Engineer: The target is the bacterial transcription elongation factor GreB, with this sequence: MNGEPNYITRQGARRLQEELVELRTKQRPKVVQDVADAAAQGDRSENAEYIYGKKKLREIDRRIHFLTKRLESARVVEPTDRPDIERVFFGATVEIEDEDGKLSTYTIVGQDEIDTVRGRISYKSPLARTLLKRREGDSFTFRKPAGEVELTILSIRYETD

The starting design is a 79-residue minibinder: SEEANVAAFKKELLKMMNEFALVDLDDKKAFEAFMKKYEGVRERFKAAGMLSERIEKMYQKVKAEFEKIYEEQQEEFRQ

Predicted complex (target, then binder):
Amino acid sequence: MNGEPNYITRQGARRLQEELVELRTKQRPKVVQDVADAAAQGDRSENAEYIYGKKKLREIDRRIHFLTKRLESARVVEPTDRPDIERVFFGATVEIEDEDGKLSTYTIVGQDEIDTVRGRISYKSPLARTLLKRREGDSFTFRKPAGEVELTILSIRYETD
Amino acid sequence: SEEANVAAFKKELLKMMNEFALVDLDDKKAFEAFMKKYEGVRERFKAAGMLSERIEKMYQKVKAEFEKIYEEQQEEFRQ
């Protein structure tokens, strides 16, 4: 937004690259063949398999282009980029406890690897912004729309890979 | 009953507030998608005949807080 690099974890970059390889080497060739087979069967304008295949091919090509551009602009954050491993930094997996004793675990990641079901949250989210730079054992107030809650960081870990 | 409807709506509000805490607020499309999902809660209550004036006020108050937090984060980036 304000000229910041497109930060991504090493695992996130691997996942995007693996998707790109899958699209290029498996999915696209199969759809190209399916379109060719459908085209050989007659009038293209009324062939549902041909029309569907052409749409799918365009979707694949858009995704390939998008992933290629995102990976070109990506800056992988390495362990050596961390100023202090005892603090929450990009790529950290953080376990927190709220004042009711409820435990939650989040990994702070870049925009292209968000997956809230698996606990991967953007470093730009309200929760992640509150967690950044804090230490294990810190208690702090997190502001929600309906009030404030107290959170405590129980553990911080980083992927070793 | 109205009290049952309010309790059900409060449950949805808590869910949406927790979800909002995880939204990438530097991504305008992500914020807009979240706000549309939040509007969807209101519309479901309306369609079910559960959208009272009290629930509408609760909805609008929390909506304003989501928008305020979003705008405050945008101002921080400009500094």

How does it sit on the target?

Analyst: All structures and outcomes here come from comparing computed models, not from measurements. On the binder's first helix, Leu22 rests against target Tyr106, Thr116, Ile121 and Leu127, while Ala21 forms a backbone hydrogen bond with that leucine. The following loop meets target Gln111, Ser122, Lys124 and Pro126. The third helix lies over target Pro145 and extends to Arg129.

Engineer: How should a variant with alanine in place of Gln73 rank against the start?

Analyst: Above it, by prediction. The glutamine, on the third helix, hydrogen-bonds to the backbone of target Lys124 and leans on Arg129, which alanine only grazes. New contacts appear elsewhere: binder Phe20 meets target Pro126, binder Phe77 meets target Arg129, and binder Leu25 forms a backbone hydrogen bond with target Lys124. The smaller residue may let these neighbours settle closer. This variant becomes the baseline.

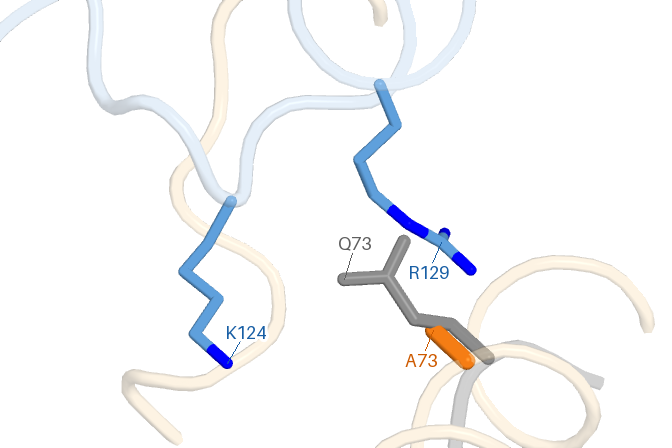
Alanine in place of Gln73 near target Lys124 and Arg129, with the old side chain gray, the new one orange and target residues blue. These views use one predicted model apiece and draw its polar contacts as dashes; the text counts only contacts that most of the models share.

Engineer: If we put asparagine in place of Val23, should the binder improve?

Analyst: No, expect a decline. This loop valine only brushes target Lys124, Ser125 and Pro126, yet with asparagine the binder adopts a different pose, and the position has no lasting contact. Valine's branched, nonpolar side chain may help shape the loop, and it stays.

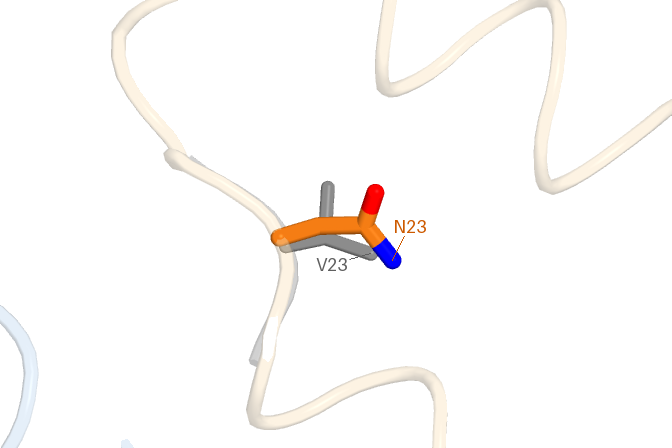
Asparagine in place of Val23, with the old binder laid onto the new pose and no target residue near enough to draw.

Engineer: Does phenylalanine in place of Glu65 strengthen binding?

Analyst: No, predicted binding gets far weaker. The glutamate sits on the third helix against target Pro145. The variant cannot be placed reliably on the target, so there are no new contacts to interpret. A bulky, uncharged ring may be a poor match so near target Arg143. The baseline holds.

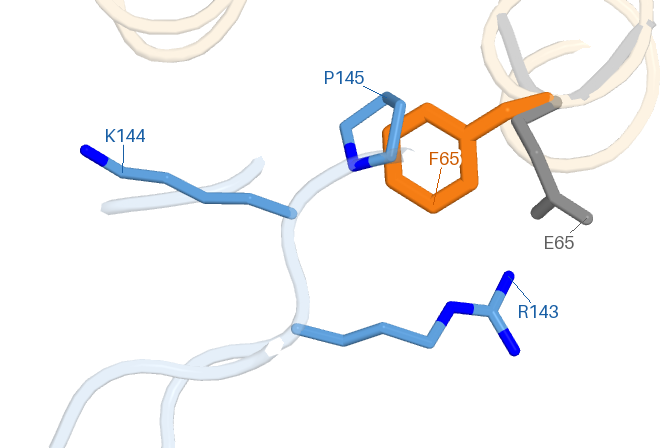
Phenylalanine in place of Glu65, laid onto the earlier pose beside target Arg143, Lys144 and Pro145.

Engineer: Explain what glutamine in place of Asp26 does.

Analyst: It impairs modelled binding. The loop aspartate lies against target Lys124, close to the like charge of target Glu4. Glutamine keeps the lysine contact and trades the repulsion for a hydrogen bond to Glu4. That looks favorable, so the contacts do not explain the decline. The mutation is dropped.

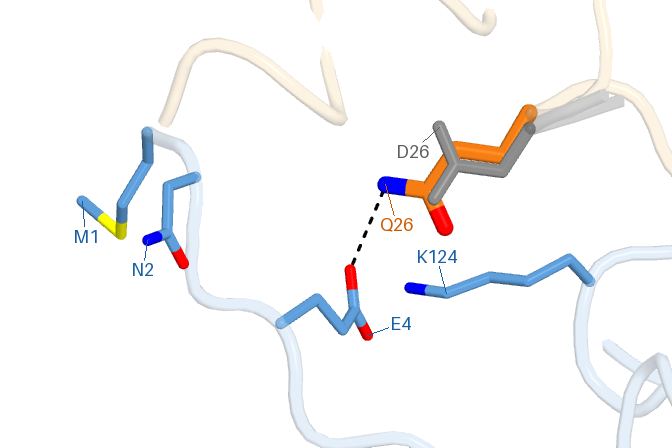
Glutamine in place of Asp26, with target Met1, Asn2, Glu4 and Lys124.

Engineer: What is the expected outcome of tyrosine in place of Val62?

Analyst: Probably diminished binding. From the third helix, valine just reaches target Pro145 and Ala146, whereas tyrosine presses against both. Binder Lys68 also ceases to sit near the like charge of target Arg143. Neither change looks harmful, though the large ring might nudge the helix out of position. Valine remains.

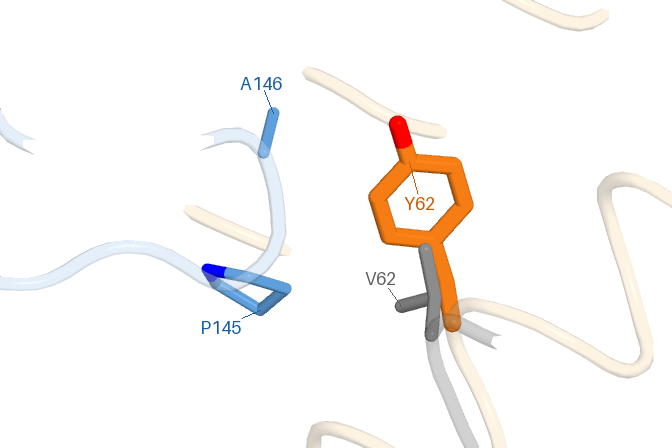
Tyrosine in place of Val62, beside target Pro145 and Ala146.

Engineer: Where does serine in place of Asp24 rank against the baseline?

Analyst: Far below it in the predictions. Both residues hydrogen-bond from the loop to target Ser122, but only aspartate also fits snugly against it. Binder Asp26 no longer approaches target Glu4, yet that relief does not rescue the variant. Aspartate's shape or charge seems to matter beyond the hydrogen bond, and it is kept.

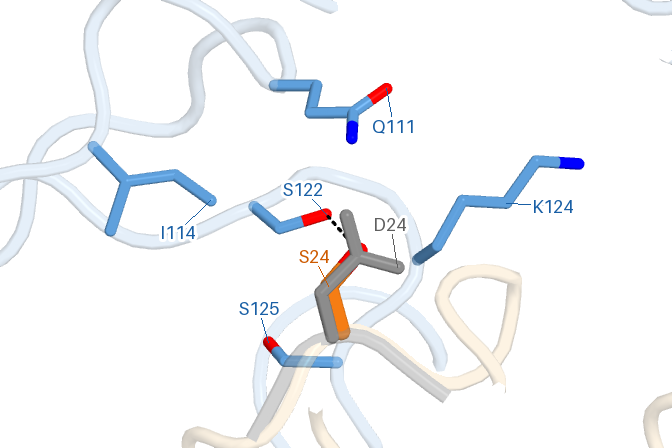
Serine in place of Asp24, among target Gln111, Ile114, Ser122, Lys124 and Ser125.

Engineer: Should we expect an improvement from tyrosine in place of Phe77?

Analyst: No, expect a large decline. Near the end of the third helix, phenylalanine lies against target Lys124 and Arg129, whose long side chains offer a ring some nonpolar surface. Tyrosine keeps only the lysine contact, and binder Leu25 loses its backbone hydrogen bond to that residue. Accommodating the hydroxyl may shift both ring and loop. The baseline is unchanged.

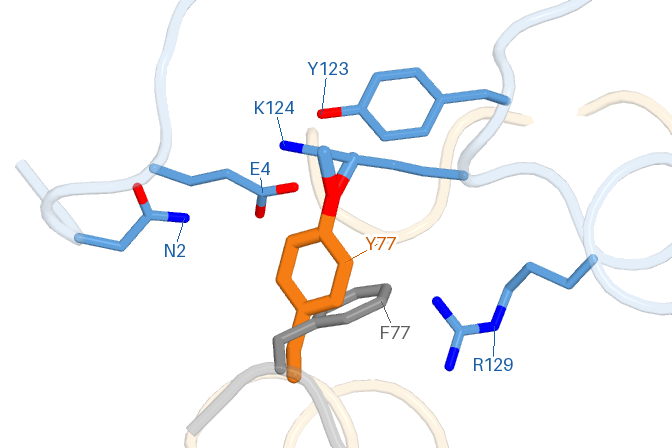
Tyrosine in place of Phe77, with target Asn2, Glu4, Tyr123, Lys124 and Arg129.

Engineer: Does isoleucine in place of Phe20 make binding stronger?

Analyst: No, it is predicted to be much weaker. This first-helix phenylalanine rests on target Pro126, and with isoleucine no dependable binding arrangement emerges. Flat aromatic rings pair well with proline, so being hydrophobic is probably not enough here. Phenylalanine stays.

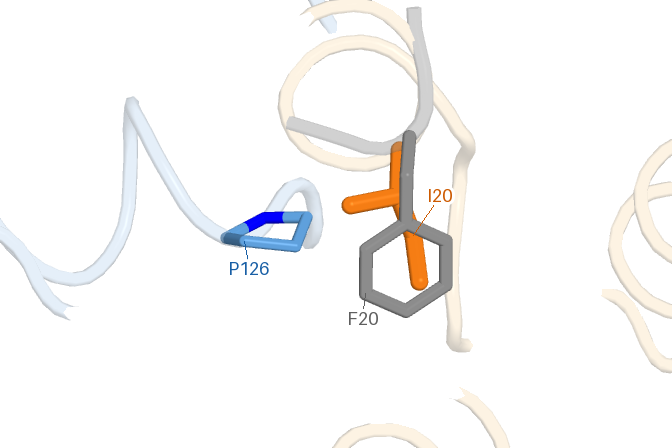
Isoleucine in place of Phe20, laid onto the earlier pose beside target Pro126.

Engineer: What does tryptophan in place of Ala21 do?

Analyst: It severely impairs computed binding. Alanine, on the first helix, touches target Phe142 and shares a backbone hydrogen bond with target Leu127. Tryptophan retains both and also reaches target Lys144 and Val149. The added contacts do not account for the loss, although so much bulk may strain a spot where the backbones meet. It is not carried forward.

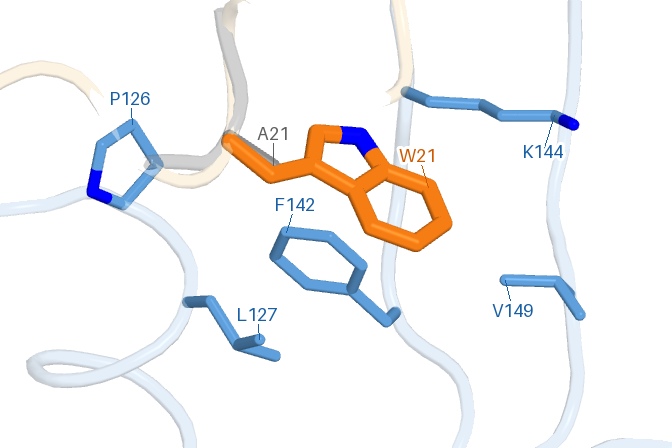
Tryptophan in place of Ala21, among target Pro126, Leu127, Phe142, Lys144 and Val149.

Engineer: And what should we expect from lysine in place of Ala21?

Analyst: Weaker binding is the prediction. Lysine preserves the backbone bond and lies against target Leu127 and Phe142, but binder Asn18 loses its hydrogen bond to target Lys144. A charge among nonpolar residues may be costly, and together with tryptophan this suggests the site prefers a small side chain. Alanine is retained.

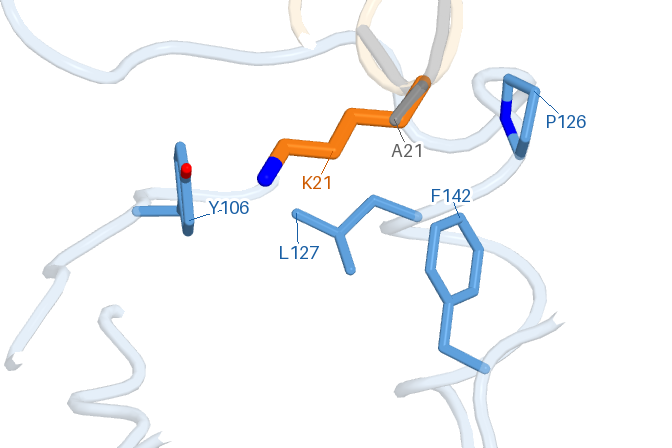
Lysine in place of Ala21, among target Tyr106, Pro126, Leu127 and Phe142.

Engineer: How does glycine in place of Asp26 compare with the baseline?

Analyst: It is predicted to rank higher. Glycine only skims target Lys124, the repulsion with target Glu4 disappears, and binder Asp24 gains contact with target Ile114. Glutamine also removes the charge but fares worse than aspartate, so glycine's small size or backbone freedom is the likelier explanation. This is the new baseline.

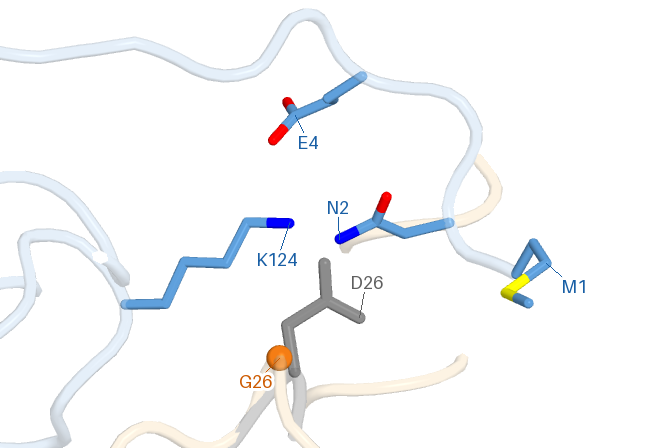
Glycine in place of Asp26, with target Met1, Asn2, Glu4 and Lys124.

Engineer: If we introduce glutamine in place of Leu13, should the binder improve?

Analyst: Yes, improvement is expected. Neither residue makes sustained contact with the target from this first-helix position, so the contacts offer no explanation. An indirect effect on how the binder's helices sit is possible. The mutation joins the baseline.

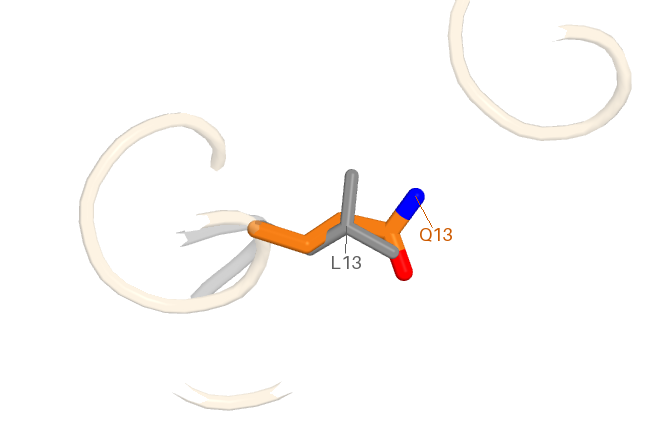
Glutamine in place of Leu13, with no target residue near enough to draw.

Engineer: Does arginine in place of Lys68 strengthen binding?

Analyst: No, modelled binding stays about the same. Either residue puts a positive charge on the third helix near target Arg143, so the electrostatics presumably change little. The baseline keeps lysine.

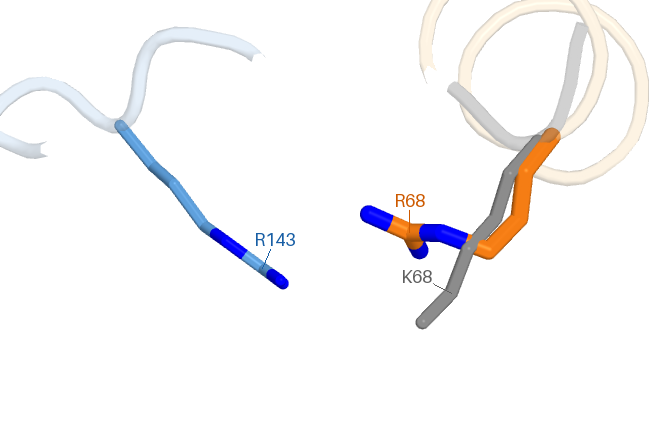
Arginine in place of Lys68, near target Arg143.

Engineer: Explain the effect of alanine in place of Glu76.

Analyst: It leaves predicted binding essentially unchanged. The third-helix glutamate forms a salt bridge with target Arg129, which alanine hardly reaches. Surface salt bridges often contribute little because water competes for both charges, and that may apply here. Glutamate stays in the baseline.

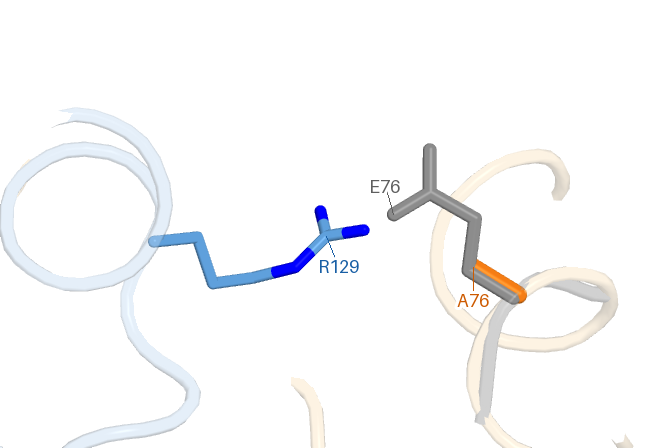
Alanine in place of Glu76, near target Arg129.

Engineer: What outcome is expected for valine in place of Glu72?

Analyst: Probably reduced binding. This third-helix glutamate is at the edge of contact with target Arg143, and valine has no consistent partner. Binder Glu65 loses a salt bridge to that arginine, while binder Lys68 is no longer close to it either. Glu72 may help hold the arginine in a useful position. The mutation is set aside.

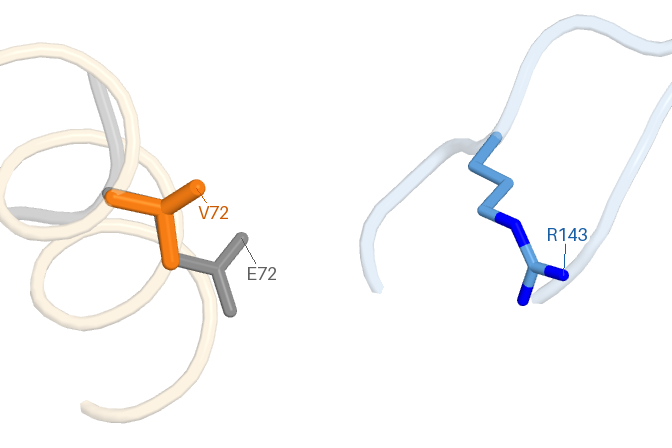
Valine in place of Glu72, near target Arg143.

Engineer: How should serine in place of Gly26 rank?

Analyst: Below the baseline, by prediction. Glycine lightly touches target Met1 and Lys124. Serine sits more firmly against the lysine, but binder Asp24 loses its contact with target Ile114. As with aspartate and glutamine, a side chain here seems to hinder the loop's fit, so glycine remains.

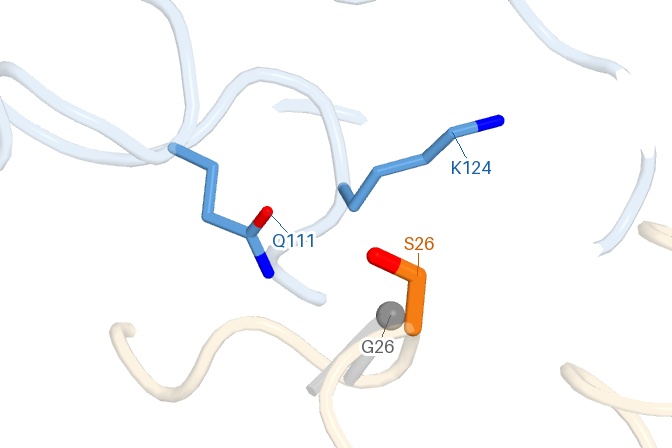
Serine in place of Gly26, with target Gln111 and Lys124.

Engineer: Which design ranks best overall?

Analyst: The one with glutamine in place of Leu13, glycine in place of Asp26 and alanine in place of Gln73. It ranks far above the start, with a confidently predicted interface. Its sequence is: SEEANVAAFKKEQLKMMNEFALVDLGDKKAFEAFMKKYEGVRERFKAAGMLSERIEKMYQKVKAEFEKIYEEAQEEFRQ

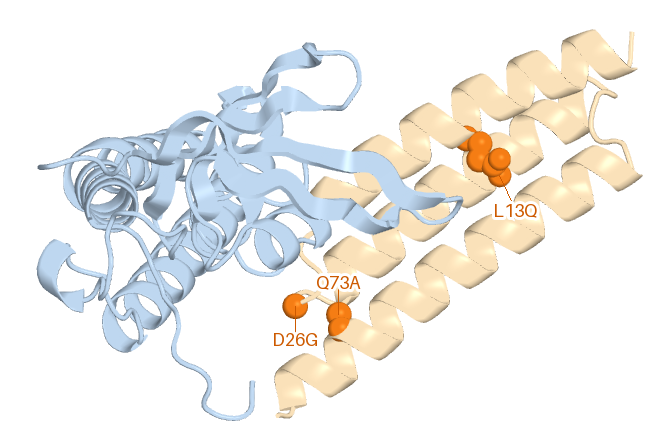
The whole final complex, with the target pale blue, the binder pale orange and side chains that differ from the start as orange spheres.

Engineer: So what does this target want from a binder?

Analyst: On the first helix, the predictions favor an aromatic Phe20 against target Pro126 and a small Ala21 where the backbones meet. Binder Met17, Asn18 and Leu22 also form the interface, though no variant tests them. In the loop, they favor Val23, Asp24 against target Ser122 and Ile114, and glycine at 26, with the backbone of Leu25 bonded to target Lys124.

On the third helix, they favor a compact Val62, acidic Glu65 and Glu72 near target Arg143, a small residue at 73, and phenylalanine at 77 against target Lys124 and Arg129. Binder position 68 tolerates arginine and 76 tolerates alanine, while glutamine is preferred to leucine at 13, away from the contacts. They argue against extra bulk at binder positions 21, 62 and 65, a hydroxyl on the ring at 77, and assuming that an added contact makes a better fit.